# Swapping residues in a minibinder against an Abi family protein

The target is an Abi family protein from Corynebacterium argentoratense, possibly a single domain of it.

Target sequence: MKRASSLEEQLSNLVQRGMVVDEPSDRRWLNNVSYYRLSGYWYGYRVLPPDTDPKNPQRLDSFVSGTSFSDVVALYEFDRKLRTLVHDALERIEVALRARVGELLLSKGKDTILKIH

Starting binder: DYAETVISILKQLRKDIKKLYYESYYPRRRFADDDDDDEVDPFLNFILKFLDLLIEIFKSLLN

The two are predicted to dock like this:
């Protein structure tokens, strides 16, 4: 009961904390990605008081003025797309490097095994 | 040969990340603080510099 809240309760909570929720798609994003996953992306938009103790920084529940749900979605999508770009490039680099290692082993005529991930 | 391939992949990745940042993320972060167009976001700058370092390493292997 305390852990689960409806989509409408979650949206109302965000609006009460100062988030702008003004796109029909915002509801779909919250439903499809989940409140808890998106909370990692909106955490940085929570107000940090100017004299916060560096050893125990505490952000308030309210959001910095002008924070919108679409800002949070944009950050989420940017992170996801960035991870995809990096992953694709790393796979292609791995293939190229494995081919080079294979060539070196053949040219040396050795039974040396190199592990490349 | 392989070094040229890796360099090409890294250059394309650098270009794609820069494009993604400026098309998808930059408008939402930088419009509120639009007095410094030449300064690169620290996160983006780190990634681009890391990619440039990797490119230079593989270039040295060609020579």
């Amino acid at each position: 009961m305390k852990r689960a809240s409806s989509l409408e309760e979650q949206l109302s909570n965000l609006v009460q904390r100062g988030m702008v929720v003004d796109e029909p798609s915002d509801r779909r994003w919250l439903n499809n990605v989940s409140y808890y996953r998106l909370s990692g992306y909106w955490y940085g938009y929570r107000v940090l008081p100017p004299d916060t103790d560096p050893k125990n920084p505490q952000r308030l529940d309210s959001f910095v003025s002008g924070t919108s749900f679409s800002d949070v979605v944009a950050l989420y999508e940017f992170d996801r797309k960035l991870r995809t770009l990096v992953h694709d490039a790393l796979e292609r680099i791995e293939v190229a490097l494995r081919a080079r290692v294979g060539e070196l082993l053949l040219s040396k005529g050795k039974d040396t095994i190199l592990k490349i991930h | 040969d392989y070094a040229e391939t890796v360099i090409s992949i890294l250059k394309q990745l650098r270009k794609d990340i820069k494009k993604l940042y400026y098309e998808s993320y930059y408008p939402r972060r930088r419009f509120a603080d639009d007095d410094d167009d030449d300064e690169v976001d620290p996160f983006l700058n780190f990634i681009l510099k890391f990619l440039d370092l990797l490119i230079e390493i593989f270039k040295s292997l060609l020579n």

Every structure and every effect on binding described here comes from computer prediction, with nothing measured.

## D16→E + R29→Y

What happens when binder D16 grows by one carbon and R29 becomes tyrosine? The calculation disfavors this mutant relative to the parent sequence, meaning the best design so far. In the binder's first helix, E16 rests against target L85 just as D16 does, while loop position 29 has no lasting target contact either way. These contacts do not explain the decline, and the parent stays.

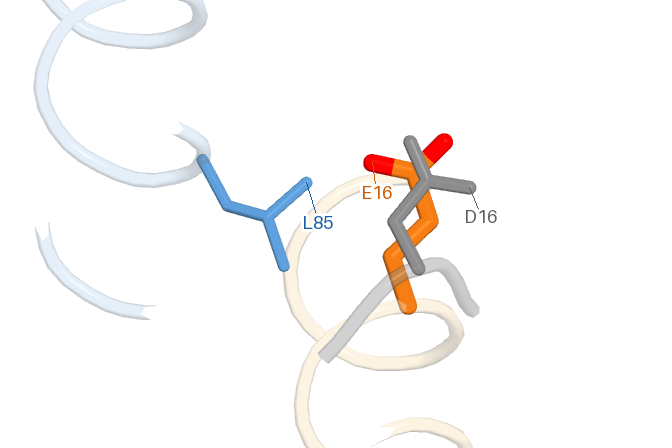
D16→E beside target L85, with the old side chain in gray, the new one in orange and the target in blue. Only one of the repeated predictions is pictured each time, with dashes for its possible hydrogen bonds; the discussion ignores those that don't recur across predictions.

## D16→F

Would an oily ring be a better neighbor for target L85? D16→F is strongly disfavored. The small aspartate sits against that leucine, but with phenylalanine the binder cannot be placed reliably. The site may lack room for a ring, or may prefer a polar group.

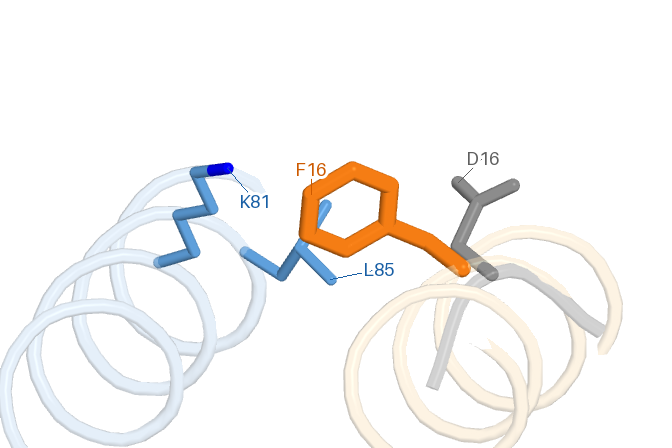
D16→F near target K81 and L85, with the mutant overlaid on the parent's pose.

## I9→P + D16→Y

How about tyrosine at 16, together with proline at 9? The calculation comes down heavily against the pair and finds no dependable binding position. I9 normally lies against target A89, R92 and I93. Proline tends to disrupt a helix, and tyrosine puts another ring at 16, so either could be responsible.

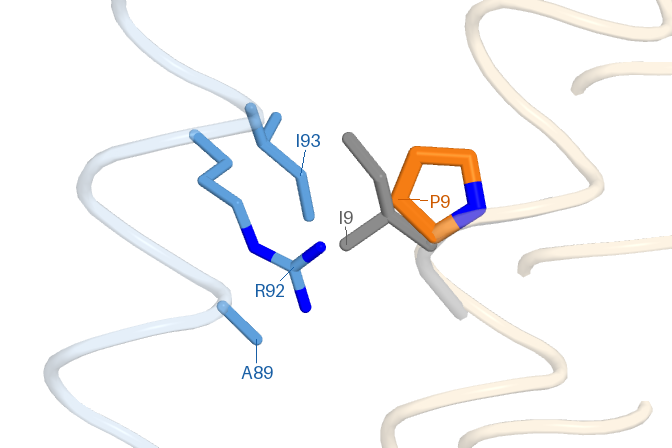
I9→P near target A89, R92 and I93, with the mutant overlaid on the parent's pose.

## L20→F + Y21→M

Can the ring move from position 21 to 20, with methionine taking its old place? This mutant is disfavored by a wide margin. In the parent, L20 nestles among target F78, K81, L82 and L85, and Y21 leans on F78. The mutant's docking is uncertain, suggesting that one or both swaps upset this largely nonpolar cluster.

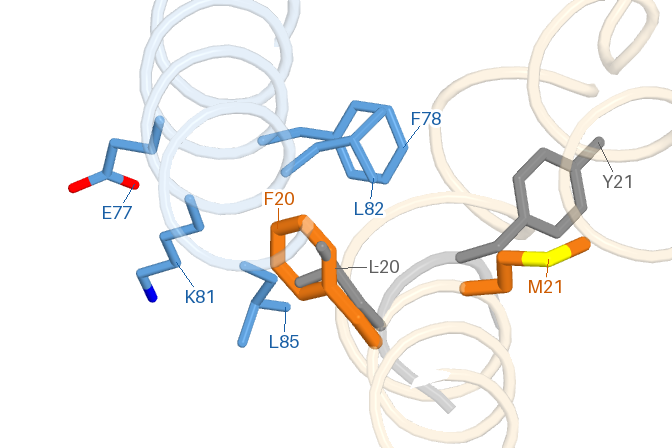
L20→F + Y21→M with target E77, F78, K81, L82 and L85.

## I9→A

Is a helix-friendly alanine enough at position 9? The calculation disfavors I9→A, and the binder's placement becomes unreliable. A lone methyl group probably cannot cover the surface that isoleucine occupies across target A89, R92 and I93.

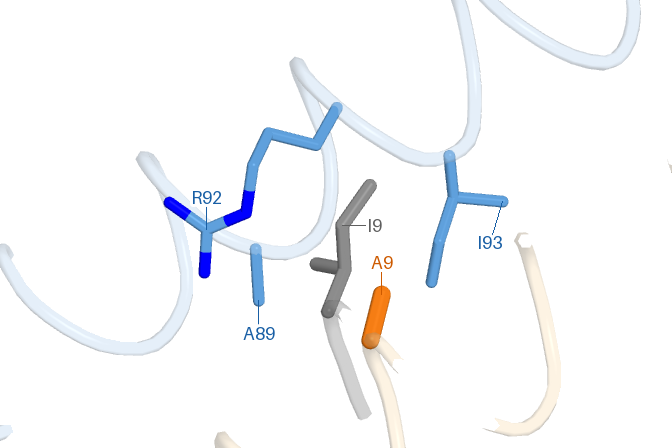
I9→A with target A89, R92 and I93.

## L20→Y

What does tyrosine do at 20 when Y21 is left alone? L20→Y is sharply disfavored, with no trustworthy model of the complex. Leucine's compact fork fits between target F78, K81, L82 and L85, where a long, flat ring plausibly does not.

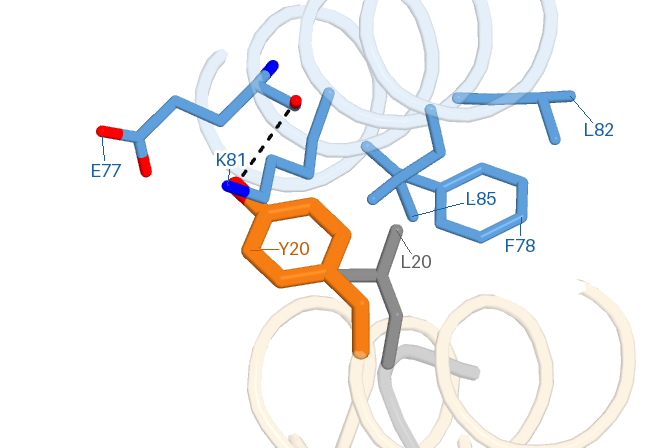
L20→Y with target E77, F78, K81, L82 and L85.

## L20→W

Could tryptophan's broader nonpolar surface serve the same site? The calculation strongly disfavors it, again leaving the docking unresolved. Every aromatic mutant at 20 fares badly, two of them as single swaps, so shape seems to matter more than added surface around target F78 and L82.

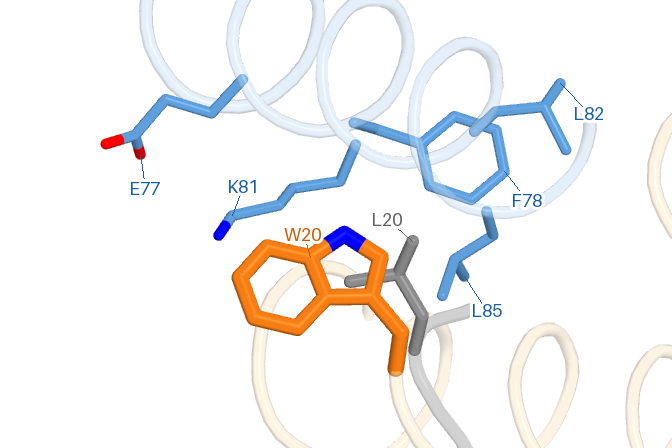
L20→W with target E77, F78, K81, L82 and L85.

## I9→H + D16→Y + R28→T

What follows from changing three contact positions along the first helix? The triple mutant is heavily disfavored and has no convincing bound arrangement. It puts a polar ring in place of I9, brings back tyrosine at 16, and removes the arginine that touches target A74 and forms a salt bridge with D71. The cost cannot be divided among them.

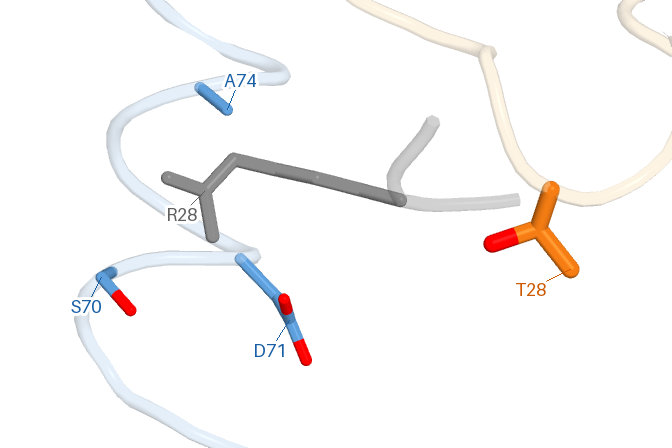
R28→T near target S70, D71 and A74, with the mutant overlaid on the parent's pose.

## L13→F + Y25→K + R29→N

Does the binder gain from a ring at 13, lysine at 25 and asparagine in the loop? The calculation disfavors the combination, and its position on the target is in doubt. Parent L13 meets target L85 and A89, Y25 covers L75 and F78, and R29 has no regular partner. Crowding at 13 or a charge facing nonpolar residues at 25 could each do harm.

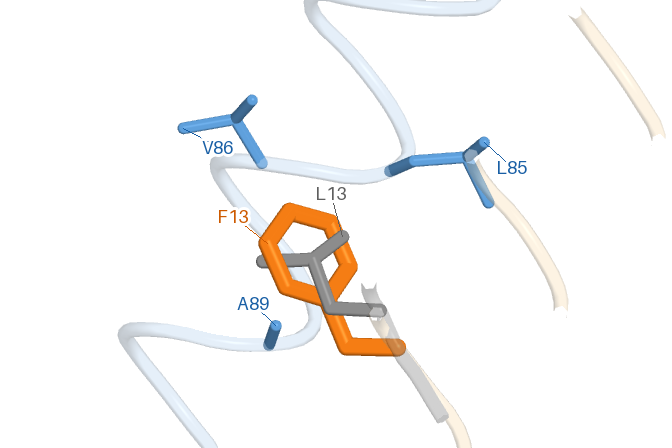
L13→F with target L85, V86 and A89.

## Y2→W + V6→I

Is there room for larger side chains near the binder's N terminus? This mutant is favored and becomes the parent sequence. V6 reaches only target I93, whereas I6 also meets A96 and L97. W2 keeps the tyrosine's contact with R100 but lets go of L97, as does binder F58. Isoleucine's extra carbon may fill this nonpolar patch better, though neither swap is tested alone.

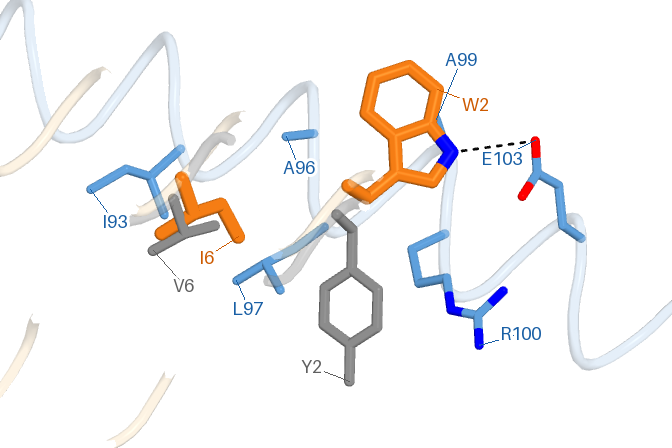
Y2→W + V6→I with target I93, A96, L97 and R100 among the residues drawn.

## R30→S

Does the loop need its long arginine at 30? The calculation is essentially indifferent to R30→S, so the parent is retained. R30 only grazes target G66, T67 and D71, and S30 makes no consistent contact. Little appears to be lost or gained.

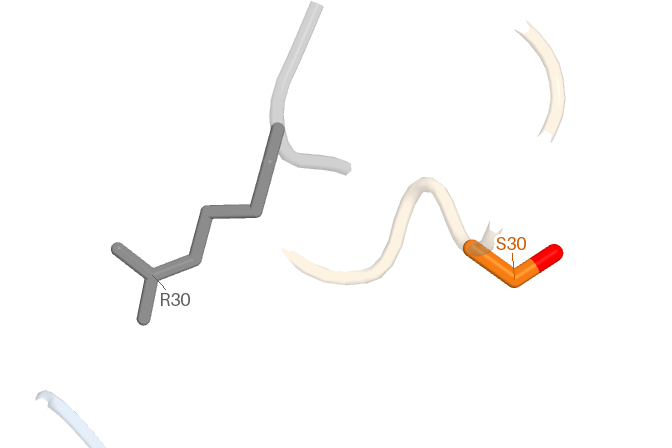
R30→S, with the parent overlaid on the mutant's pose and no target residue near enough to draw.

## R30→S + D36→V + P42→K

What if that serine comes with two swaps in the binder's second helix? The calculation favors this mutant, and all three swaps carry forward. S30 now touches target D71, and V36 settles against G44 and Y45, where D36 has no stable contact. Binder V40 takes over from F43 in contacting target F78.

Position 42 stays clear of the target, though removing proline may steady the helix. Since serine alone is neutral, the gain presumably needs the new nonpolar contact at 36, the change at 42, or both.

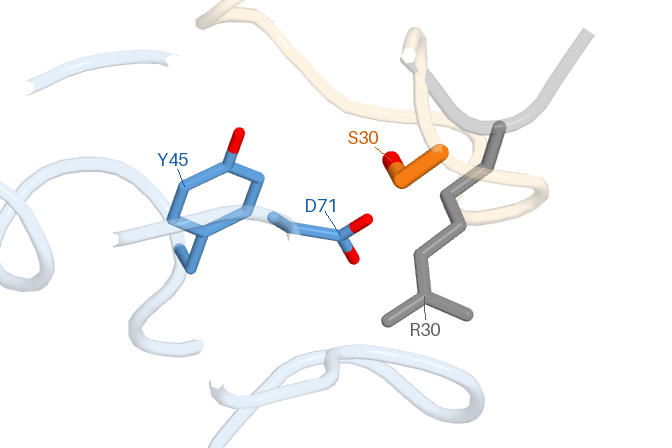
R30→S with target Y45 and D71, the parent overlaid on the mutant's pose.

## S24→E

What does a negative charge do at 24, in the first helix? S24→E is favored by the calculation and joins the parent sequence. Serine only brushes target K81, while the longer glutamate forms a salt bridge with it. Binder S30 also gains contact with target Y45. This single swap earns the credit, most likely through charge pairing.

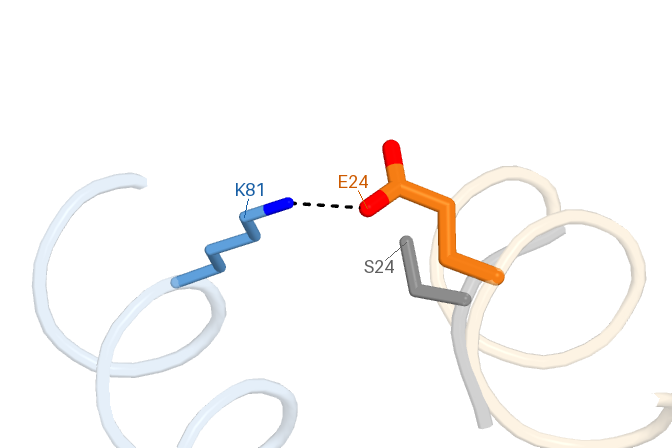
S24→E with target K81.

## I9→T + I17→V + D35→E

How do two smaller side chains and a longer acid fare together? The mutant is neither favored nor disfavored, and the parent stands. T9 keeps isoleucine's contacts with target A89, R92 and I93, and V17 still meets L82, now joined by binder I47. E35 forms a salt bridge with target R59, which D35 lacks.

Threonine branches like isoleucine, which may be why it holds the site where alanine does not. The new bridge could also be masking small losses.

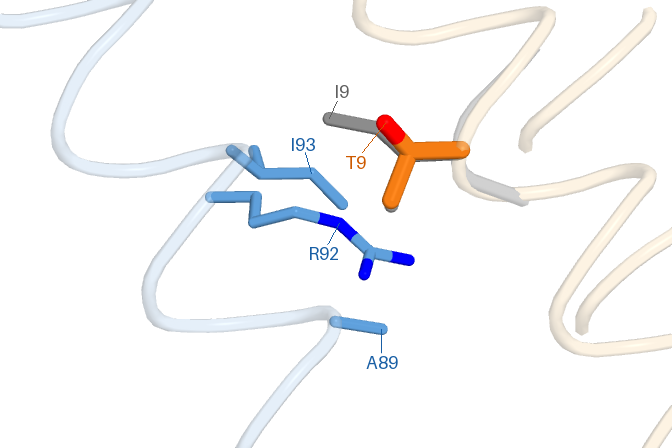
I9→T with target A89, R92 and I93.

## L13→Q + R28→I + I47→S

Can positions 13 and 47 turn polar while 28 turns nonpolar? The calculation weighs strongly against this mutant and cannot dock it with confidence. Parent L13 lies on target L85, V86 and A89, an unpromising place for an amide. R28, touching A74 and now paired with E77, loses its charge. I47 hardly reaches L82 but might support the binder's own fold. Any of these could contribute.

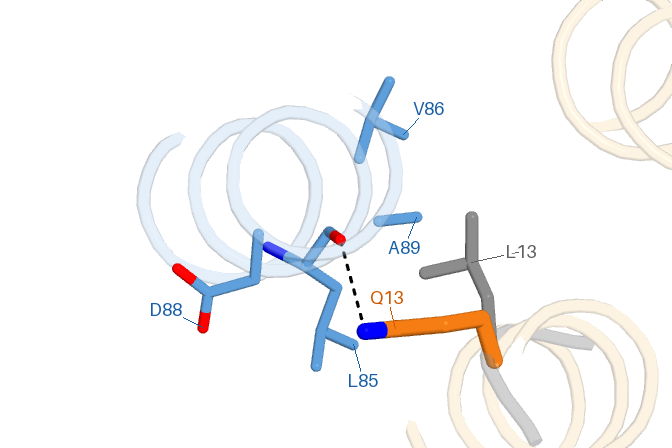
L13→Q with target L85, V86, D88 and A89.

## D16→N + Y21→R

What comes of neutralizing D16 and making 21 positive? The pair is disfavored, leaving the parent unchanged. N16 still rests on target L85, but R21 only skims the F78 that tyrosine packs against. Binder L44 picks up F78, while Y25 loses A74 and L75, and R28 loses its bridge to E77. Removing the ring may loosen this region, although the asparagine could share the blame.

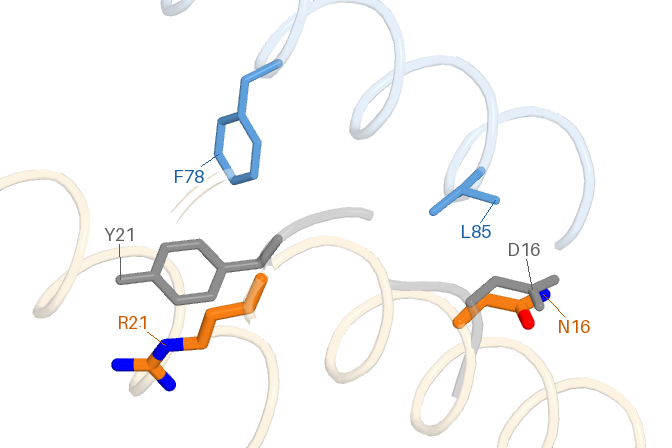
D16→N + Y21→R with target F78 and L85.

## The resulting design and its target

The best design carries Y2→W + V6→I + S24→E + R30→S + D36→V + P42→K. The calculation strongly favors it over the starting binder and models its interface with confidence.

Final binder: DWAETIISILKQLRKDIKKLYYEEYYPRRSFADDDVDDEVDKFLNFILKFLDLLIEIFKSLLN

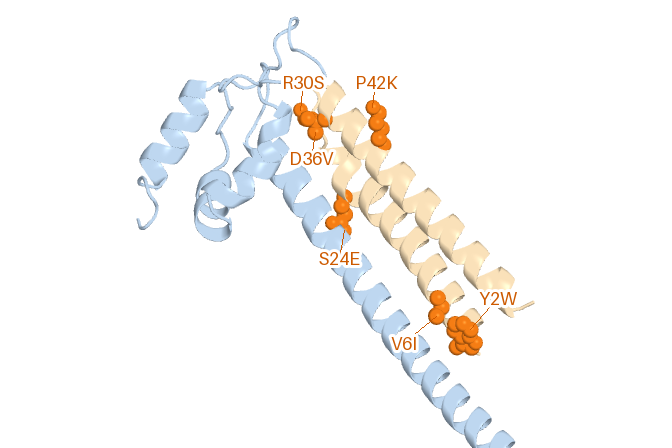
The whole final complex, with the target in pale blue, the binder in pale orange and side chains that differ from the start as orange spheres.

So what does this target want? The predictions favor a binder helix that lays branched, nonpolar side chains along the target's surface from F78 to L97. I6, I9, L10, L13, I17 and L20 form that stripe, and T9 and V17 are tolerated in one combination. Rings sit toward its ends, with W2 on target L97 and R100, Y21 on F78, and Y25 on A74, L75 and F78.

Along the edge, the predictions favor an acid at 24 facing target K81, and the model pairs R28 with E77. Beyond the first helix, S30 hydrogen-bonds to target D71, A32 touches G66, and D33 meets Y45 and V64. Nonpolar V36 covers G44 and Y45, while V40 and F43 rest on F78 and L82.

The clearest things to avoid are aromatic rings at 16 or 20 and alanine at 9. Mutants that replace L13, Y21, Y25 or R28 are also disfavored, but each carries several swaps, so keeping those residues is the more tentative advice.